# Mutating a minibinder against a surface-adhesin E family protein

The binder covers a surface that runs from a few beta strands onto a long helix of its target, a surface-adhesin E family protein from Phenylobacterium sp. This surface mixes nonpolar side chains with charged groups and exposed backbone.

Target sequence: MSKRAILIASLMLALSAPASAADKGMGKPPAPKAVDEKGVNAWVERYIDDEGYGVSAFDPDSVALVELDSIKTMKDGTLRFWSKTEYFKPTKLGEVDGIRSYKLLTALDCDKERIQSLAIDYYGENSLQGEQLSSIEGDESWTYLRPGSWDEYVAADVCAYVIELAKTKAAGSAKLKGVESEAKAWVGSVK

Starting binder, 64 residues: MEVIFRDKRWAKHFLKVLAEDEGIDVSDEEISKTLNKIIEKMPNGELTIDSQEFPEEFLEELKK

The binder's first helix supplies most of the starting contacts, reaching from target G54 across Y161 to L176, while its third helix meets target E164. Every structure here, and every gain, loss or tie, is computed rather than measured. Each mutant is made from the best design so far, called the template, and compared with it. Mutations always refer to the binder.

## R9->W, F14->D, S51->N and P55->K

Note: these four mutations are expected to weaken the complex greatly. In the template, R9 forms a salt bridge with target D50, F14 lies against target Y161, E164, L165 and T168, S51 hydrogen-bonds to target E164, and P55 grazes target T168. The mutant cannot be placed reliably. Putting a carboxylate beside target E164 is a plausible cost, though no mutation is tested alone.

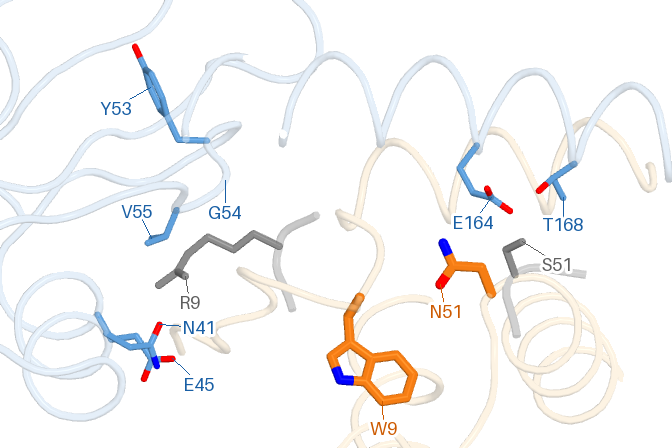
R9->W and S51->N are laid onto the template's pose near target N41, Y53, G54 and E164, with old side chains gray, new ones orange and target residues blue. Dashes in these pictures mark polar contacts in a single prediction; the text counts only contacts that most of the models share.

## K8->I, L18->R, L59->M and K63->M

It is through these mutations that the binder is next modified, and its predicted affinity falls. Binder L18 rests on target L165 and T168, whereas R18 keeps only T168. The binder shifts, and its K16 loses a salt bridge to target D69. Since the other mutated positions make little or no contact, I suspect arginine is a poor partner for the target's leucine.

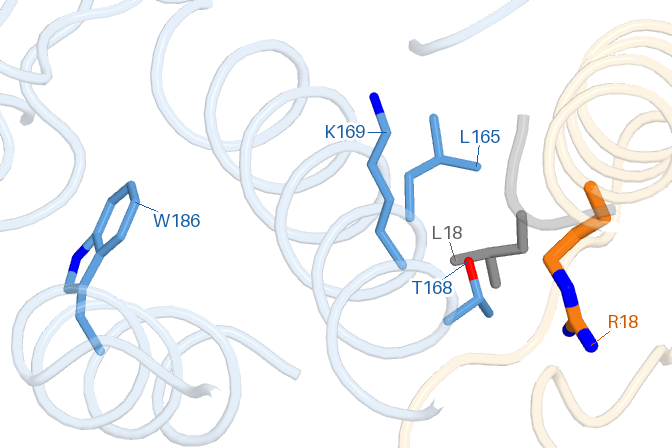
L18->R is shown with target L165, T168, K169 and W186.

## D7->E, F14->Q, D21->E and S51->P

This combination is likely a major setback. Binder D7 normally hydrogen-bonds to the backbone of target V55, and binder D21 leans on target K169. The mutant has no dependable pose to compare. Glutamine removes the ring at 14, and proline removes the hydroxyl at 51 and may strain the third helix, but the blame cannot be apportioned.

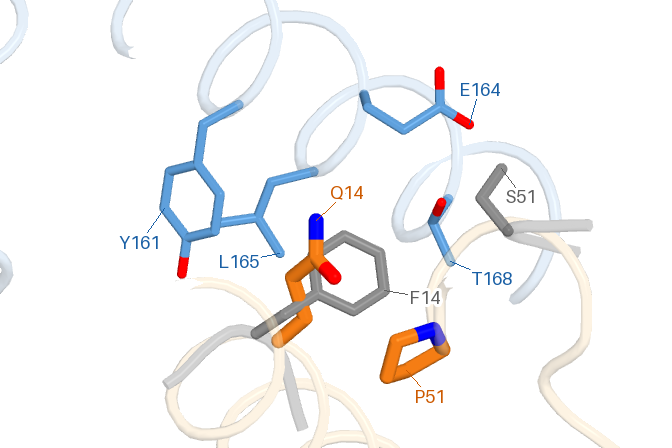
F14->Q and S51->P are laid onto the template's pose beside target Y161, E164, L165 and T168.

## P55->F

Here's what P55->F does to this binder: it raises predicted affinity. Proline in the third helix only brushes target T168, while phenylalanine packs against it, probably because the larger ring can cover the threonine's methyl group. The binder also resettles: its I4 gains target Y161, while its V3, F5 and R6 lose contacts with target E164, Y161 and E37, respectively. This mutant becomes the template.

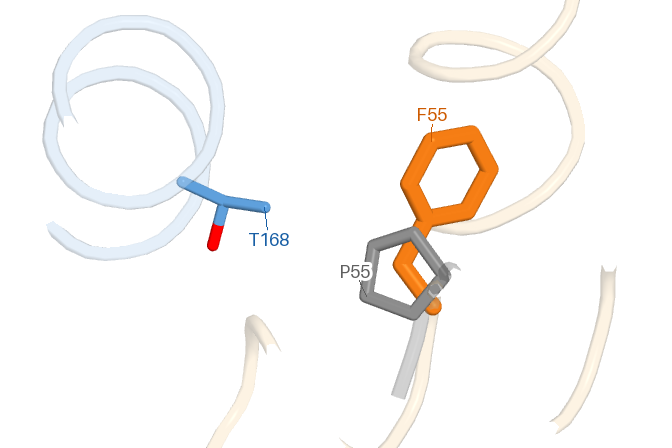
P55->F is shown beside target T168, with the old binder laid onto the new pose.

## F5->Y, K16->L, S51->V and F54->L

If these mutations are made, the binder is predicted to bind much worse. Binder V51 still touches target E164 but cannot donate serine's hydrogen bond, which may leave that carboxylate poorly satisfied. The other mutated positions make marginal contact at most. Elsewhere, binder R9 loses a salt bridge to target E45, and binder F14 loses its backbone hydrogen bond to target Y161.

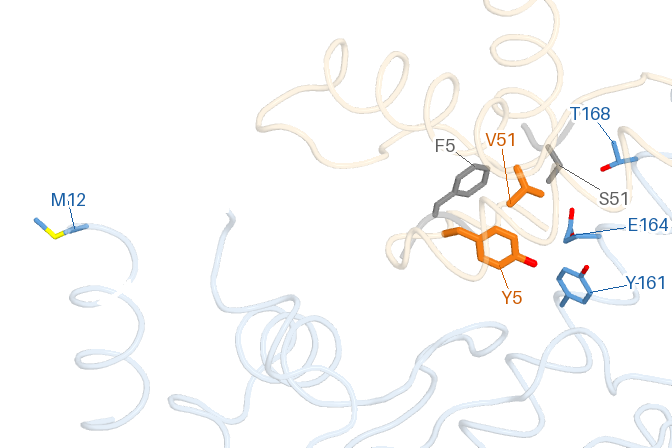
S51->V and F5->Y are shown with target Y161, E164 and T168.

## F14->A

If we introduce F14->A, what we expect to see is far looser binding. From the binder's first helix, the phenyl ring covers target Y161, E164 and L165, while alanine scarcely reaches Y161 and L165. This mutation comes alone, so the loss belongs to position 14, most likely because a methyl group leaves the ring's space empty.

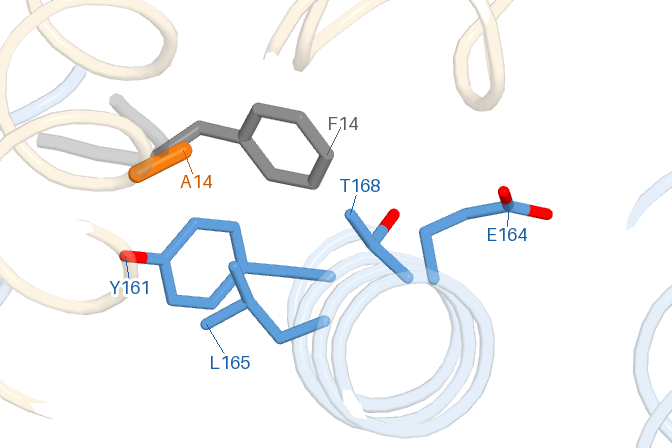
F14->A is shown with target Y161, E164, L165 and T168.

## N44->G

N44->G is likely a wash. Neither residue has a lasting target contact from this binder loop, which fits the result even though the pose moves. The template keeps N44.

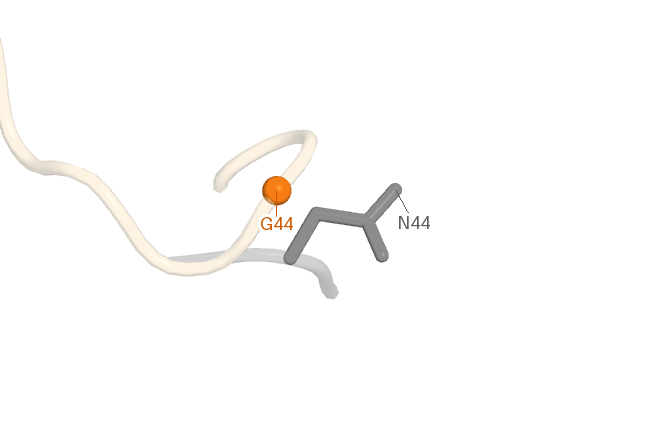
N44->G is shown with no target residue near enough to draw.

## N36->Q

Note: N36->Q is expected to leave the complex about as stable as before. The amide side chain in the binder's second helix grows by one carbon, and neither version engages the target steadily. The mutation is not kept.

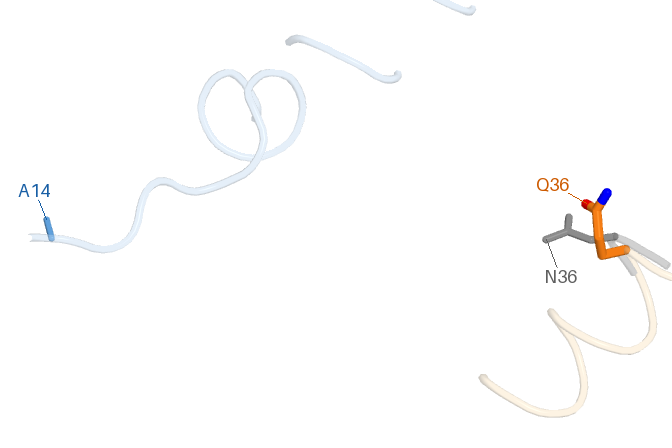
N36->Q is shown with target A14.

## F5->M, V17->I, F54->Y and F55->N

With the binder modified through these mutations, its predicted affinity falls sharply. The direct contacts explain little: binder I17 still meets target L165, binder N55 still meets target T168, and positions 5 and 54 stay out of contact. However, binder L18 loses its packing against target L165 and K169. Extra bulk at 17 or the missing ring at 55 might disturb it.

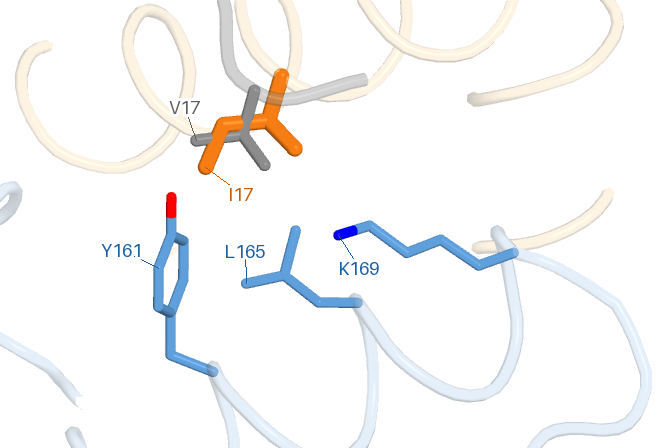
V17->I is shown with target Y161, L165 and K169.

## V3->P, D21->E, E22->F and K63->S

Here's what this set does: it raises modelled affinity. At the end of the binder's first helix, the longer E21 keeps aspartate's packing against target K169 and adds a salt bridge to it. Binder E22 has no stable contact in the template, but F22 lies across target K169, G172 and L176. Glycine leaves room for a ring, and the lysine's carbon chain and the leucine offer nonpolar walls.

Binder P3 gives up valine's contact with target D157, and position 63 remains off the interface. As the pose adjusts, binder F5 replaces I4 against target Y161, and binder F14 loses its backbone hydrogen bond, suggesting that bond is dispensable. Positions 21 and 22 are the probable contributors, though neither is isolated. All four mutations join F55 in the template.

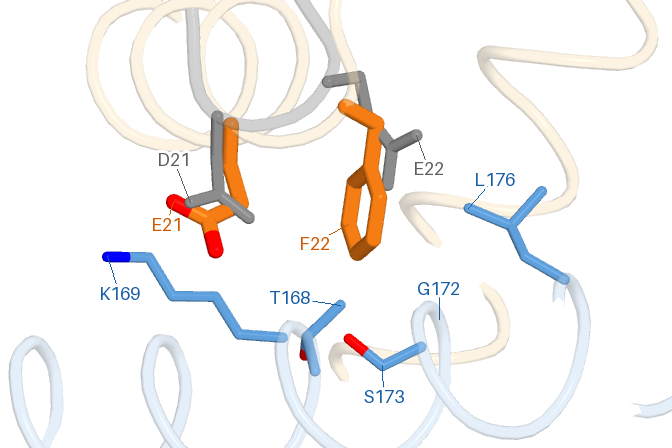
E22->F and D21->E are shown with target K169, G172, S173 and L176.

## P3->V, E21->D, F22->E and F55->P

If these reversions are made, the binder is expected to bind far worse. Binder D21 loses the salt bridge to target K169, E22 trades the ring's packing for a hydrogen bond and contact with target S173, and P55 meets target L176 instead of T168. In the shifted pose, binder V3 gains target A160 and E164 and binder R6 pairs with target E37, apparently without compensating. This mutant is the starting sequence plus K63->S, so that serine alone is unlikely to explain the earlier gain.

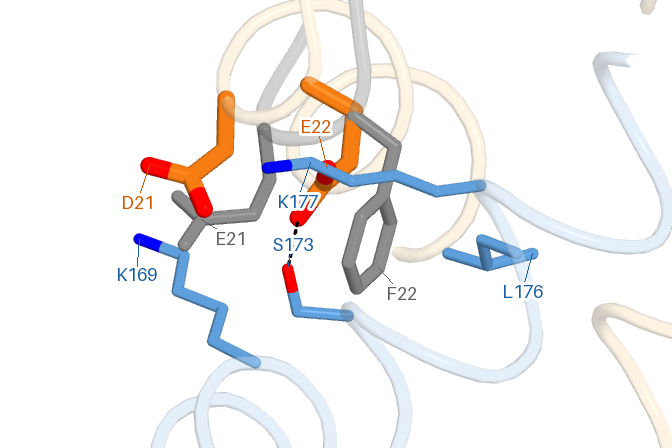
F22->E and E21->D are shown with target K169, S173 and L176, with the old binder laid onto the new pose.

## L18->K, E21->N, F55->Q and E56->D

If we introduce these mutations, the prediction is much looser binding. Binder L18 covers target L165, T168 and K169, whereas K18 merely skims T168. Neutral N21 cannot form the salt bridge to target K169, Q55 leaves target T168, and the shorter D56 loses a salt bridge to target K175. The binder shifts, probably because its first and third helices both lose grip.

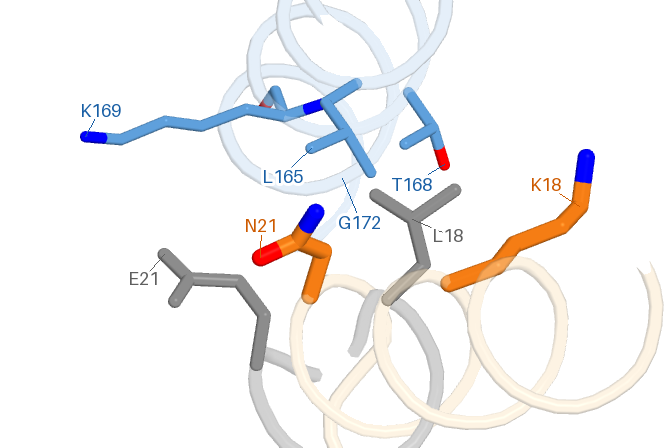
L18->K and E21->N are shown with target L165, T168, K169 and G172.

## F5->M, D7->E, R9->F and F14->I

This set is likely a large setback. No trustworthy pose emerges, so only the old contacts guide us. The mutations remove two rings from target Y161, lengthen the side chain that bonds to the backbone of target V55, and erase the charge paired with target D50. Any of these could matter.

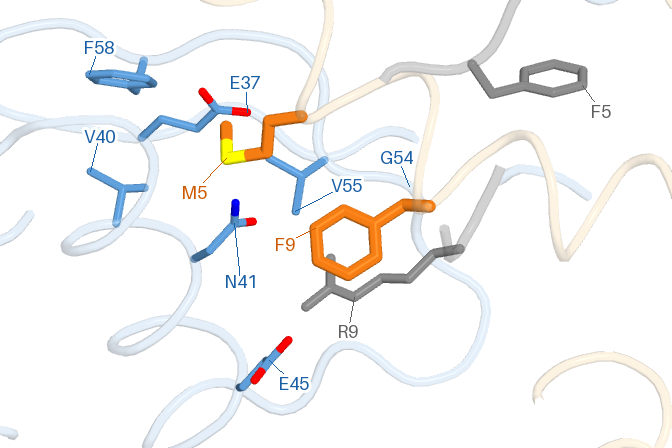
R9->F and F5->M are shown with target E37, N41, E45, G54 and V55.

## W10->A, F22->Q, S51->E and E56->S

Here's what these mutations do: they lower predicted affinity steeply. Binder W10 nestles among target G54, V66, L68, D157, V158 and Y161 and hydrogen-bonds to the backbone of target V55. Alanine's side chain can replace neither role. E51 may also repel target E164, while the ring at 22 and the charge at 56 disappear. The mutant's placement is uncertain, so these reasons are inferences.

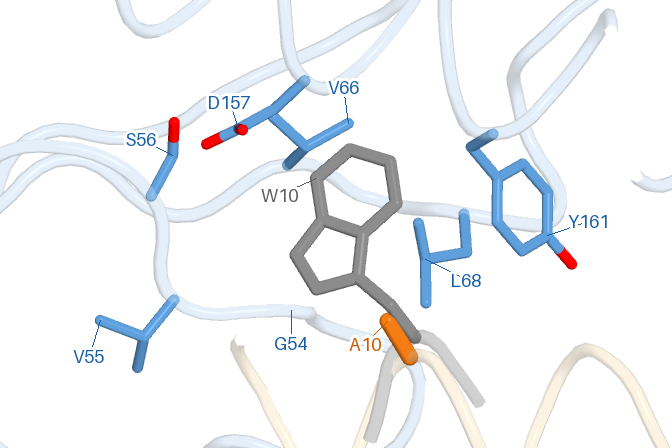
W10->A is shown with target G54, V55, V66, L68, D157 and Y161.

## F5->W, R6->Q, W10->Y and E21->K

If these mutations are made, the binder is predicted to hold the target much less well. Binder Y10 retains target G54, L68 and Y161, but loses V66, D157, V158 and the hydrogen bond to V55, suggesting that a smaller aromatic is insufficient. Binder K21 replaces the salt bridge with a like charge near target K169. In the binder's loop, W5 meets target E164 instead of Y161, and Q6 loses a faint contact with target E37.

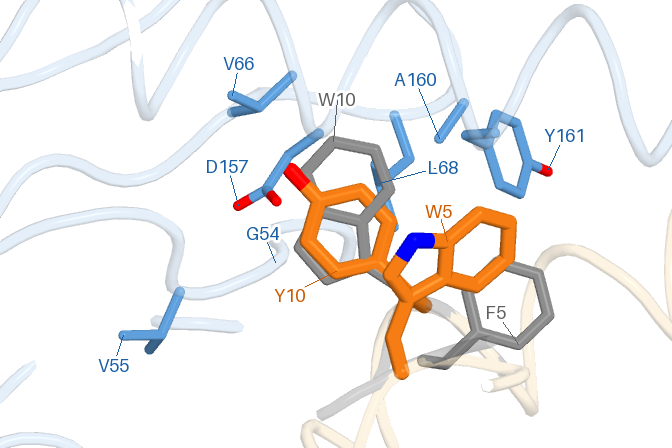
W10->Y and F5->W are shown with target G54, V55, V66, L68 and Y161.

## What this target wants from a binder

The best design carries V3->P, D21->E, E22->F, P55->F and K63->S. It is predicted to bind far better than the start, with a confidently modelled interface.

Final sequence: MEPIFRDKRWAKHFLKVLAEEFGIDVSDEEISKTLNKIIEKMPNGELTIDSQEFFEEFLEELSK

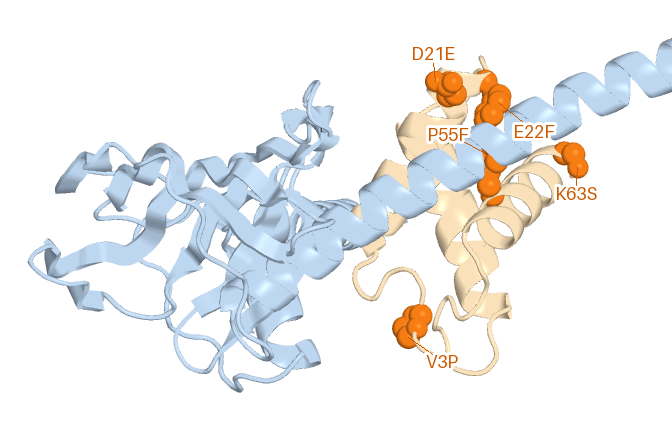
The final complex shows the target in pale blue and the binder in pale orange, with side chains that differ from the start as orange spheres.

The predictions favor a nonpolar face on the binder's first helix: W10 between the target's strands and helix, F14 against target Y161 and L165, V17 and L18 around target L165, and F22 over target G172. From the third helix, they favor F55 on target T168. Only F14 and F55 are supported by single mutations, and the rest is inferred from contacts and combined changes.

Around that face, the favored design matches charges, with binder R9, E21 and E56 opposite target D50, K169 and K175, respectively. Polar side chains supply hydrogen bonds, from binder D7 to the backbone of target V55, binder H13 to target D69 and Y161, and binder S51 to target E164 and T168.

The predictions argue against shrinking the binder's rings at 10 and 14, putting polar or charged side chains at 18, 22 or 55, removing the hydroxyl at 51, or facing target K169 with a positive charge.